# Residue replacements in a minibinder against an FDX-ACB domain

The surface that the binder covers is a stretch of β-sheet, with neighbouring loops and a short helical segment, on an FDX-ACB domain-containing protein from Candidatus Nomurabacteria. An 83-residue minibinder meets it mainly with a sheet of its own. All structures and changes in binding described here come from computation, not experiment.

Target sequence: MNSENKKFKMWSLFPFITRDVAVWVPEGVLSSEVLKIIKENAGNLVIRGPELFDEFKKDGQISYAFRLVFQSFERTLTDEEINVIMTKITNKIKDKNGWQVR

Starting binder sequence: MVEILKFKEEYDEQYDINWADAVIRFKGKTFIVLAAYYEDENGEIQLQMAYKEVGDSGPWKNGDKNETEDIEMVKEKLKERLQ

Predicted starting complex, target first:
Amino acid sequence: MNSENKKFKMWSLFPFITRDVAVWVPEGVLSSEVLKIIKENAGNLVIRGPELFDEFKKDGQISYAFRLVFQSFERTLTDEEINVIMTKITNKIKDKNGWQVR
Amino acid sequence: MVEILKFKEEYDEQYDINWADAVIRFKGKTFIVLAAYYEDENGEIQLQMAYKEVGDSGPWKNGDKNETEDIEMVKEKLKERLQ
């Protein structure tokens, strides 16, 4: 691992905000299908993710869980504005037949 | 005592951010920790962190806003690991 640029550069002083979203989908739906919707609706404040961190099956359904990290390099983000983004994401997920936000 | 159960470093070249993802055991509980860090001009690690208990469906907690003695212990352990 080359640590030269990774350890000596100044990091943003503005707090990052972490959010998780989990989705029940019918068996046969790939995590990439859910990830695409999340990625298309998360906007440009996402600096890490969406990243799949959990997957399990129950009663003919699959649960996929994703993690997102938000940050601005110009200002402190508020929970309220990130909640609006997360609501946009969950509304798009709910538009899919058979998909449910967990 | 803080025990690190899992630890992964990642450098994000797109945003020039160093990440440390950890799973720790502390005071009988297990936590997921997400930290962003850099090394200052004195060679000391500075970091921000968010955390939550494993299995908690609630919101992530901010490790920087209210730095209790417990939070300081966790941060010191992470900094030690990053050396």

Target residues are always marked as such, and all others belong to the binder. Each mutant is made from, and compared with, the best design so far.

## The sheet opposite target F16 and T18

Introduced into the starting binder, E9→K, D12→S and A50→S are a predicted improvement for binding. Positions 9 and 12, on strand 1, end up with no steady target contact. On strand 4, S50 keeps alanine's packing against target F16 and adds a hydrogen bond to target T18, although L34 eases away from target F16. The new hydroxyl is a plausible source of the gain, but its effect is not isolated. All three replacements are carried forward.

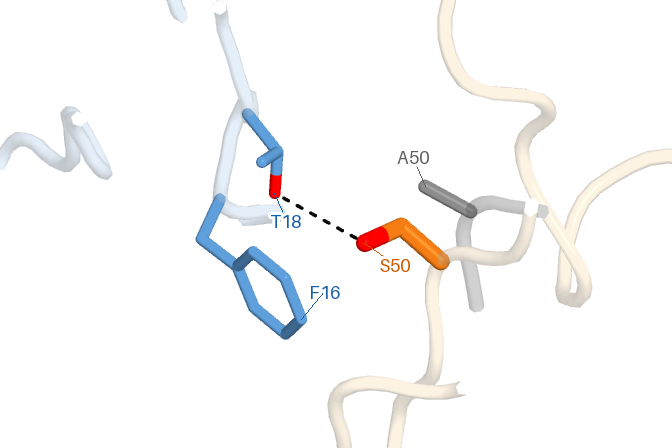
A50→S beside target F16 and T18, with the old side chain in gray, the new one in orange and target residues in blue. Dashes in these pictures mark polar contacts in a single prediction; some don't hold up in repeat predictions, and the text doesn't count them.

There is reason to expect that E10→W and W60→Q make binding weaker. W10 rests against target R48 but cannot form the glutamate's salt bridge. In a loop, Q60 still lies on target T18 and R67 but loses the tryptophan's packing and hydrogen bond with target D20. Either loss could be responsible, and the mutant is discarded.

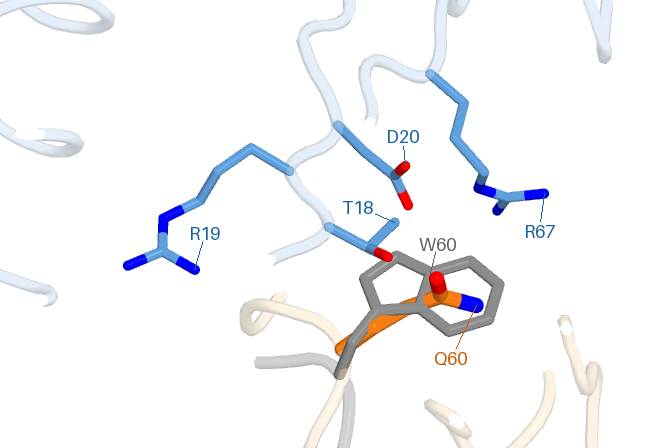
W60→Q with target T18, D20 and R67.

The interface after I17→Y, A36→M and K52→R is plausibly much less stable. Y17, on strand 2, extends beyond target F73 to target W11 and I47 and hydrogen-bonds to target Q71, while M36 stays on target F16. R52 preserves the salt bridge with target D20 but brings its charge close to target R67. Repulsion or crowding may outweigh the added contacts.

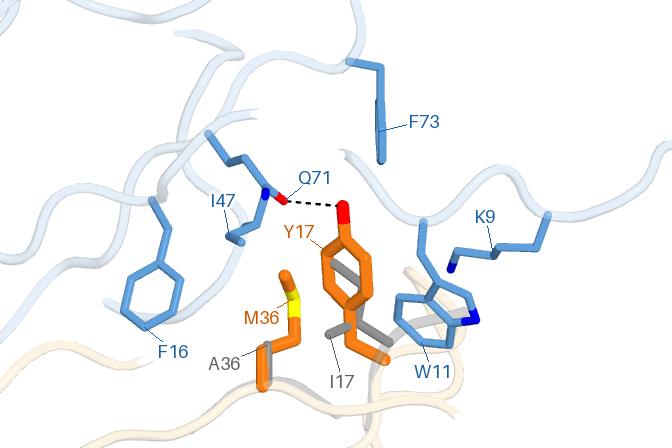
I17→Y and A36→M among target W11, F16, I47, Q71 and F73.

Together, D16→F, W19→V, E41→H and M49→E are a large predicted setback for binding. The model cannot place this mutant with confidence, so only the old contacts are informative. W19, on strand 2, spans target F16, I47, R48 and V69, whereas the other three residues contribute little or no contact. Valine is probably too small to cover that patch.

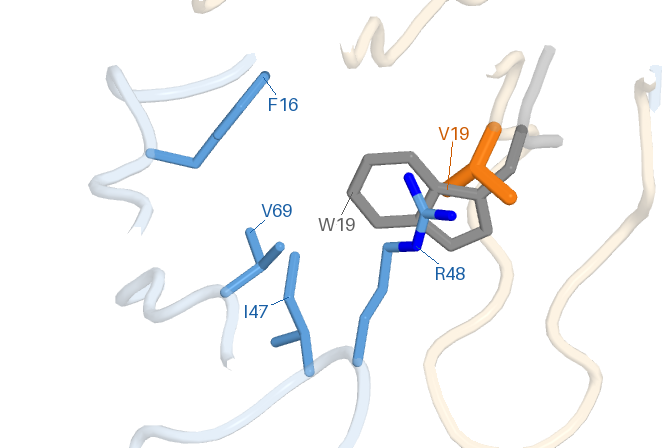
W19→V with target F16, I47, R48 and V69.

One can expect L34→K, Y38→H, Q48→S and S50→D to make binding much weaker. K34, on strand 3, packs against target F16 but puts a positive charge near target R48 and R67, a likely penalty. S48 only grazes target F16, on which the glutamine rested. H38 keeps the tyrosine's contacts with target K9 and W11, and D50 adds a backbone hydrogen bond to target T18, without rescuing the mutant.

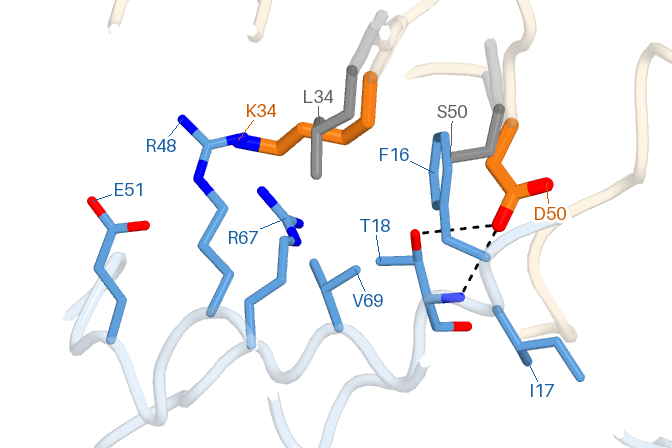
L34→K and S50→D near target F16, T18, R48 and R67.

## The flanks at target W11 and R48

With A36→L, Y38→N, E39→P and E41→N, the interface is plausibly as stable as before. L36 reaches target W11 as well as F16, while N38 keeps target W11 but lets go of K9. Neither P39 nor N41 holds a steady contact. Small gains and losses may cancel along strand 3, and the best design so far is unchanged.

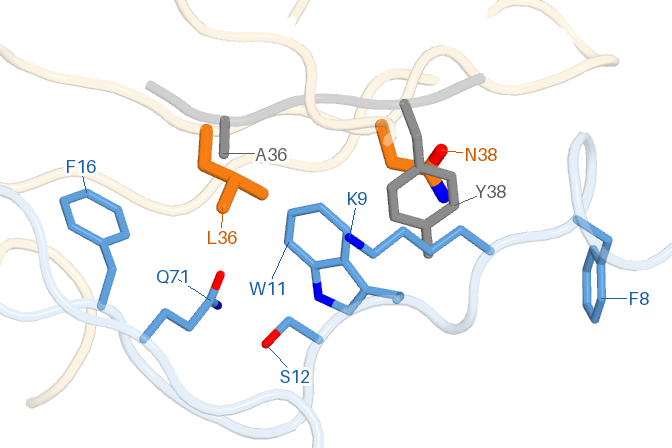
Y38→N and A36→L beside target K9, W11 and F16.

In this binder, D16→S, L34→Y and Q46→D amount to a predicted setback. Y34 packs against and hydrogen-bonds to target R67, which the leucine only brushed. S16 loses a marginal contact with target W11, and D46 acquires one. These contacts do not explain the decline.

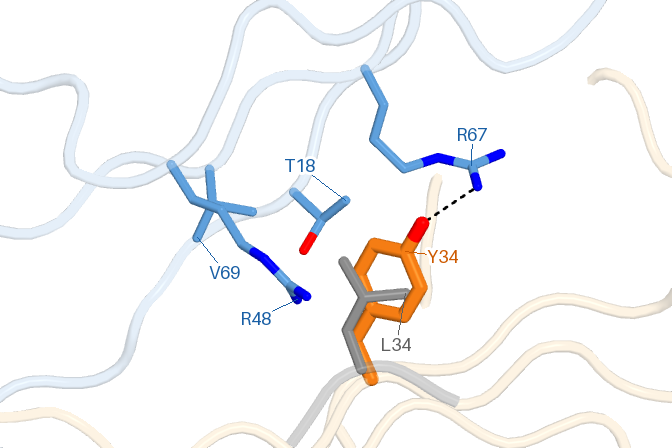
L34→Y with target T18, R48, R67 and V69.

There are grounds to expect that D16→I, D21→W, Y38→W and E41→T make binding much weaker. On strand 2, W21 exchanges a salt bridge with target R48 for simple packing. W38 leaves target K9 and W11 for target M10, and both Y15 and I17 come away from target F73. New hydrogen bonds from Q48 to the target backbone apparently fail to compensate.

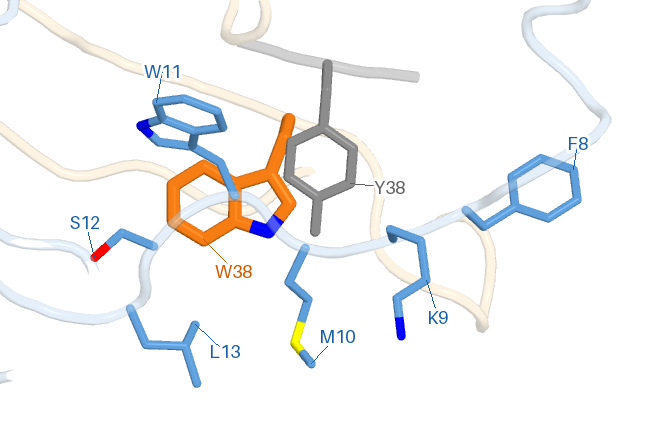
Y38→W beside target K9, M10 and W11.

After D21→F and Q48→E, the interface is plausibly far less stable. E48 gains contacts, packing on target W11 and P15 and hydrogen-bonding to the backbone of target F16, but holding a charge among nonpolar rings may be costly. F21 lies against target R48 without balancing its charge, so a lost salt bridge is again a suspect.

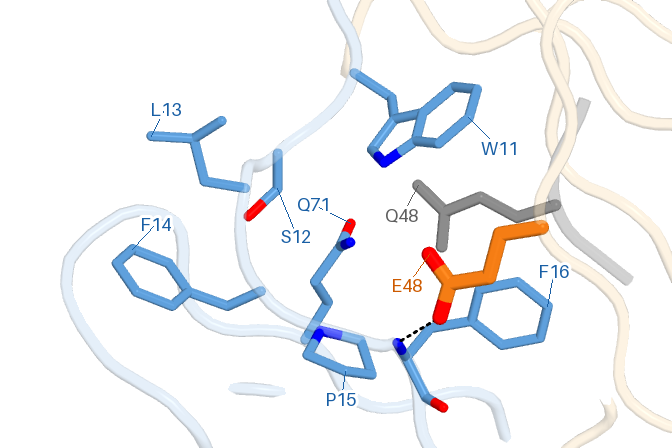
Q48→E among target W11, P15 and F16.

Introduced together, Y15→Q, D21→Y and Y38→L are a predicted setback for binding. The loop residue Q15 keeps target I47 but loses target F73 and the hydrogen bond to the backbone of target V46. Y21 makes no lasting contact, and L38 retains target W11 without K9. Each position gives something up, so the cost cannot be assigned to one.

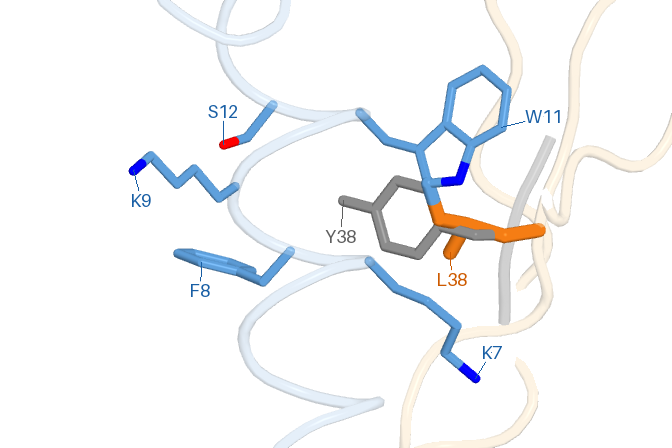
Y38→L near target K9, W11 and S12.

## Strand 1 and the middle of the sheet

There is reason to expect that F7→L and E10→D make binding stronger. Position 7 has no steady target contact in either form, and the shorter D10 still forms the salt bridge with target R48. Elsewhere, L34 settles on target F16 and A36 on target W11, while I17 leaves target F73. A subtle reseating of the sheet may account for the gain. Both replacements are carried forward.

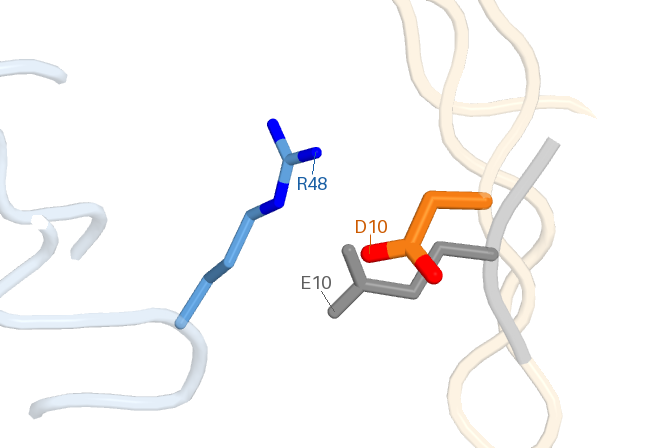
E10→D opposite target R48.

The interface after D16→I, W19→Y, L34→N and Y38→E is plausibly much less stable, and no reliable arrangement of the complex emerges. In the best design so far, D16 forms a salt bridge with target K9, Y38 packs on target K9, W11 and S12, and W19 and L34 share target F16. Disturbing the middle and rim at once may be too much, even with an aromatic ring kept at 19.

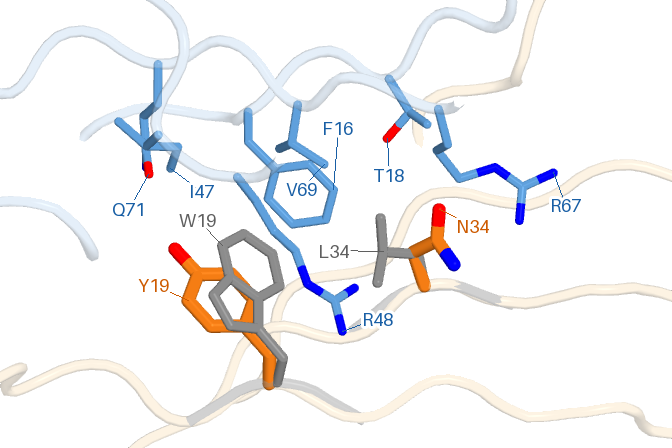
W19→Y and L34→N, superimposed on the earlier design's pose, with target F16, T18, I47, R48 and V69.

For this binder, W19→E, I32→W, A36→M and Y37→K are a large predicted setback. E19 forms a salt bridge with target R48 but gives up the tryptophan's packing, and D10 loses its own bridge to that arginine. The binder shifts, with M36 moving from target W11 to I47 and Y38 from target W11 to L13. Positions 32 and 37 remain peripheral. A charge pair seems a poor substitute for broad nonpolar coverage.

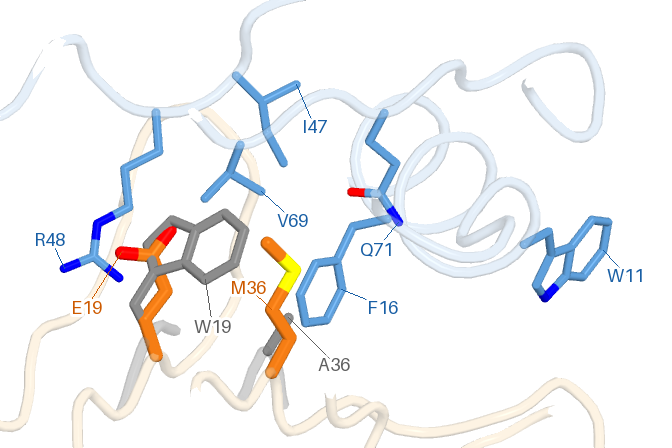
A36→M and W19→E among target W11, F16, I47, R48 and V69.

## The loops and the adjoining strands

Binding can be expected to be stronger with D10→E, Q48→N, K65→L and M73→E. The restored E10 keeps the salt bridge with target R48. N48 retains packing on target F16 and a hydrogen bond to the backbone of target S12, but drops the one to target W11. L65 adds a loop contact with target P15, a natural partner for leucine, while E73 in the helix makes none. I17 also regains target F73, and E39 meets target K6. No single replacement can be credited, and all four are carried forward.

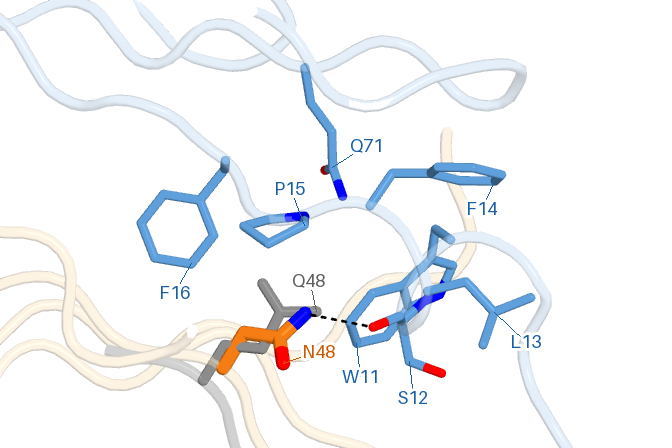
Q48→N beside target W11, S12 and F16.

Following G43→R and D64→A, the interface is plausibly less stable. Position 43 has no steady target contact before or after, and A64 no longer reaches target P15 as the aspartate did. That lost packing may matter, although replacing a glycine could also strain the binder's backbone.

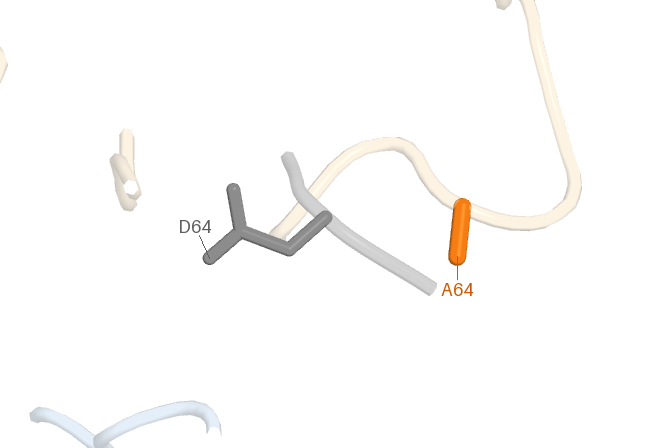
D64→A, with the old binder superimposed on the new pose and no target residue near enough to be drawn.

Introduced into this binder, W19→D and E39→D are a large predicted setback, leaving its position on the target uncertain. Shortening E39 may disturb its salt bridge with target K6. The likelier cause is the small, charged aspartate at 19, which is ill suited to covering target F16, I47 and V69.

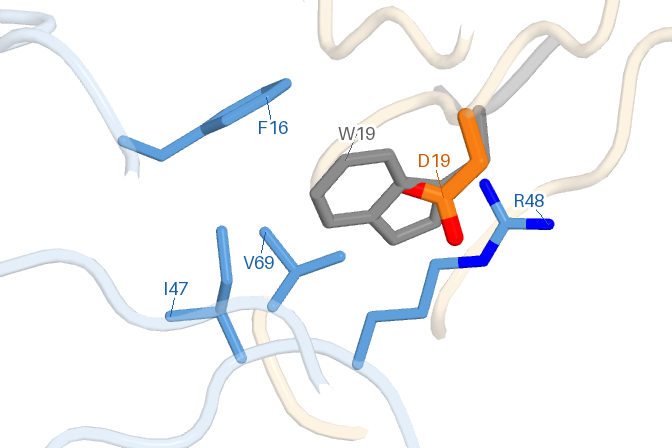
W19→D with target F16, I47, R48 and V69.

There is reason to expect that E10→Y, I17→F, A35→F and S50→I make binding much weaker. No dependable model of the complex results. The replacements remove the acid paired with target R48 and the hydroxyl bonded to target T18. They also add bulk at 17, against target W11 and F73, and at 35, which only skims target F16. Any of these could contribute.

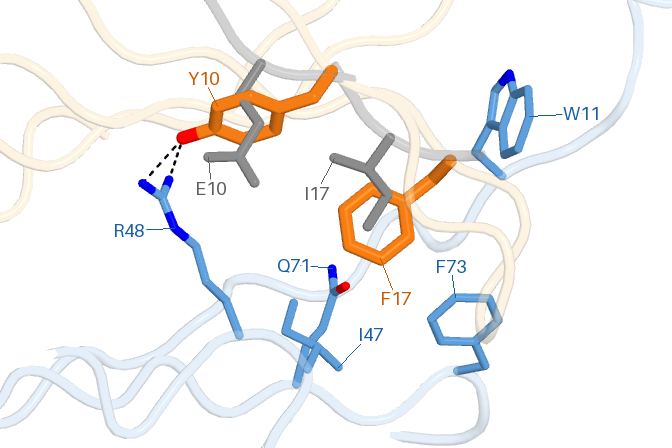
I17→F and E10→Y near target W11, I47, R48 and F73.

The interface after D16→N and Y38→R is plausibly less stable. N16 loses the salt bridge with target K9 and the backbone hydrogen bond to target W11. R38 keeps only target W11 from the tyrosine's spread over target K7, F8, K9, W11 and S12. E39 also parts from target K6, and N48 switches its backbone hydrogen bonding to target L13 and F14. Removing an acid and adding a base probably suits this lysine-rich loop poorly.

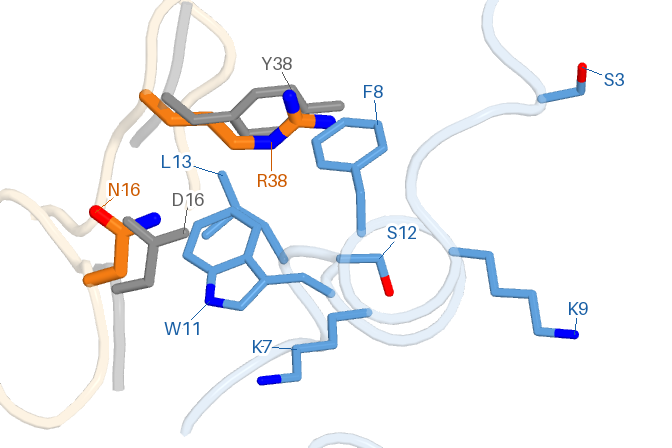
Y38→R and D16→N beside target K7, F8, K9, W11 and S12.

Taken together, W19→S, I32→Q, L34→Y and D64→I are a large predicted setback for binding, with no trustworthy placement of the binder. I32 only grazes target R67, but L34 rests on target F16 and D64 on target P15. Serine can supply little of the packing of W19, which is the probable main loss.

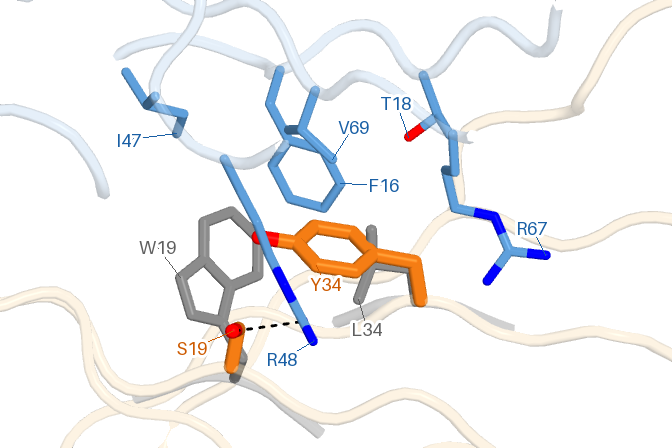
L34→Y and W19→S with target F16, T18, I47, R48, R67 and V69.

## What the target asks of a binder

The best design overall carries F7→L, E9→K, D12→S, Q48→N, A50→S, K65→L and M73→E, with position 10 returned to glutamate. It is predicted to bind far better than the starting design, and its interface is modelled with confidence.

Final binder sequence: MVEILKLKKEYSEQYDINWADAVIRFKGKTFIVLAAYYEDENGEIQLNMSYKEVGDSGPWKNGDLNETEDIEEVKEKLKERLQ

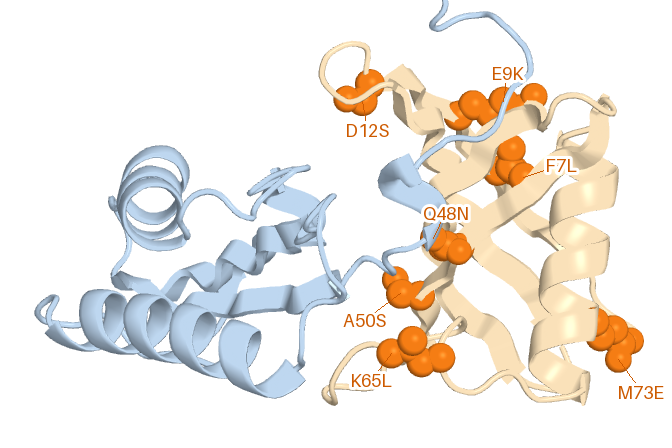
The final complex, with the target in pale blue, the binder in pale orange and side chains that differ from the start as orange spheres.

The predictions favor a nonpolar centre built on W19, covering target F16, I47, R48 and V69. Every mutant that replaces it fares far worse, although each carries other replacements too. Around it, Y15 and I17 cover target F73, and L34 and A36 rest on target F16. Position 36 appears to tolerate leucine, whereas aromatic residues at 17 occur only in poorer mutants.

Around this centre, the predictions favor complementary charges: glutamate or aspartate at 10 and aspartate at 21 for target R48, D16 and E39 for target K9 and K6, and K52 for target D20. Small polar side chains suit 48 and 50, where asparagine and serine pack on target F16 and hydrogen-bond to the backbone of target S12 and to target T18, respectively. At the rim, W60 covers target T18, D20 and R67, D64 and L65 meet target P15, and Y38 lies along the segment leading to target W11, though asparagine there appears in a neutral mutant.

The changes to avoid, on these predictions, are replacing W19, trading the acids facing target R48 for aromatic rings, and placing positive charge near the target's arginines or lysine-rich loop. Extra contacts alone are a poor guide, since several mutants gain them and are still predicted to bind more weakly.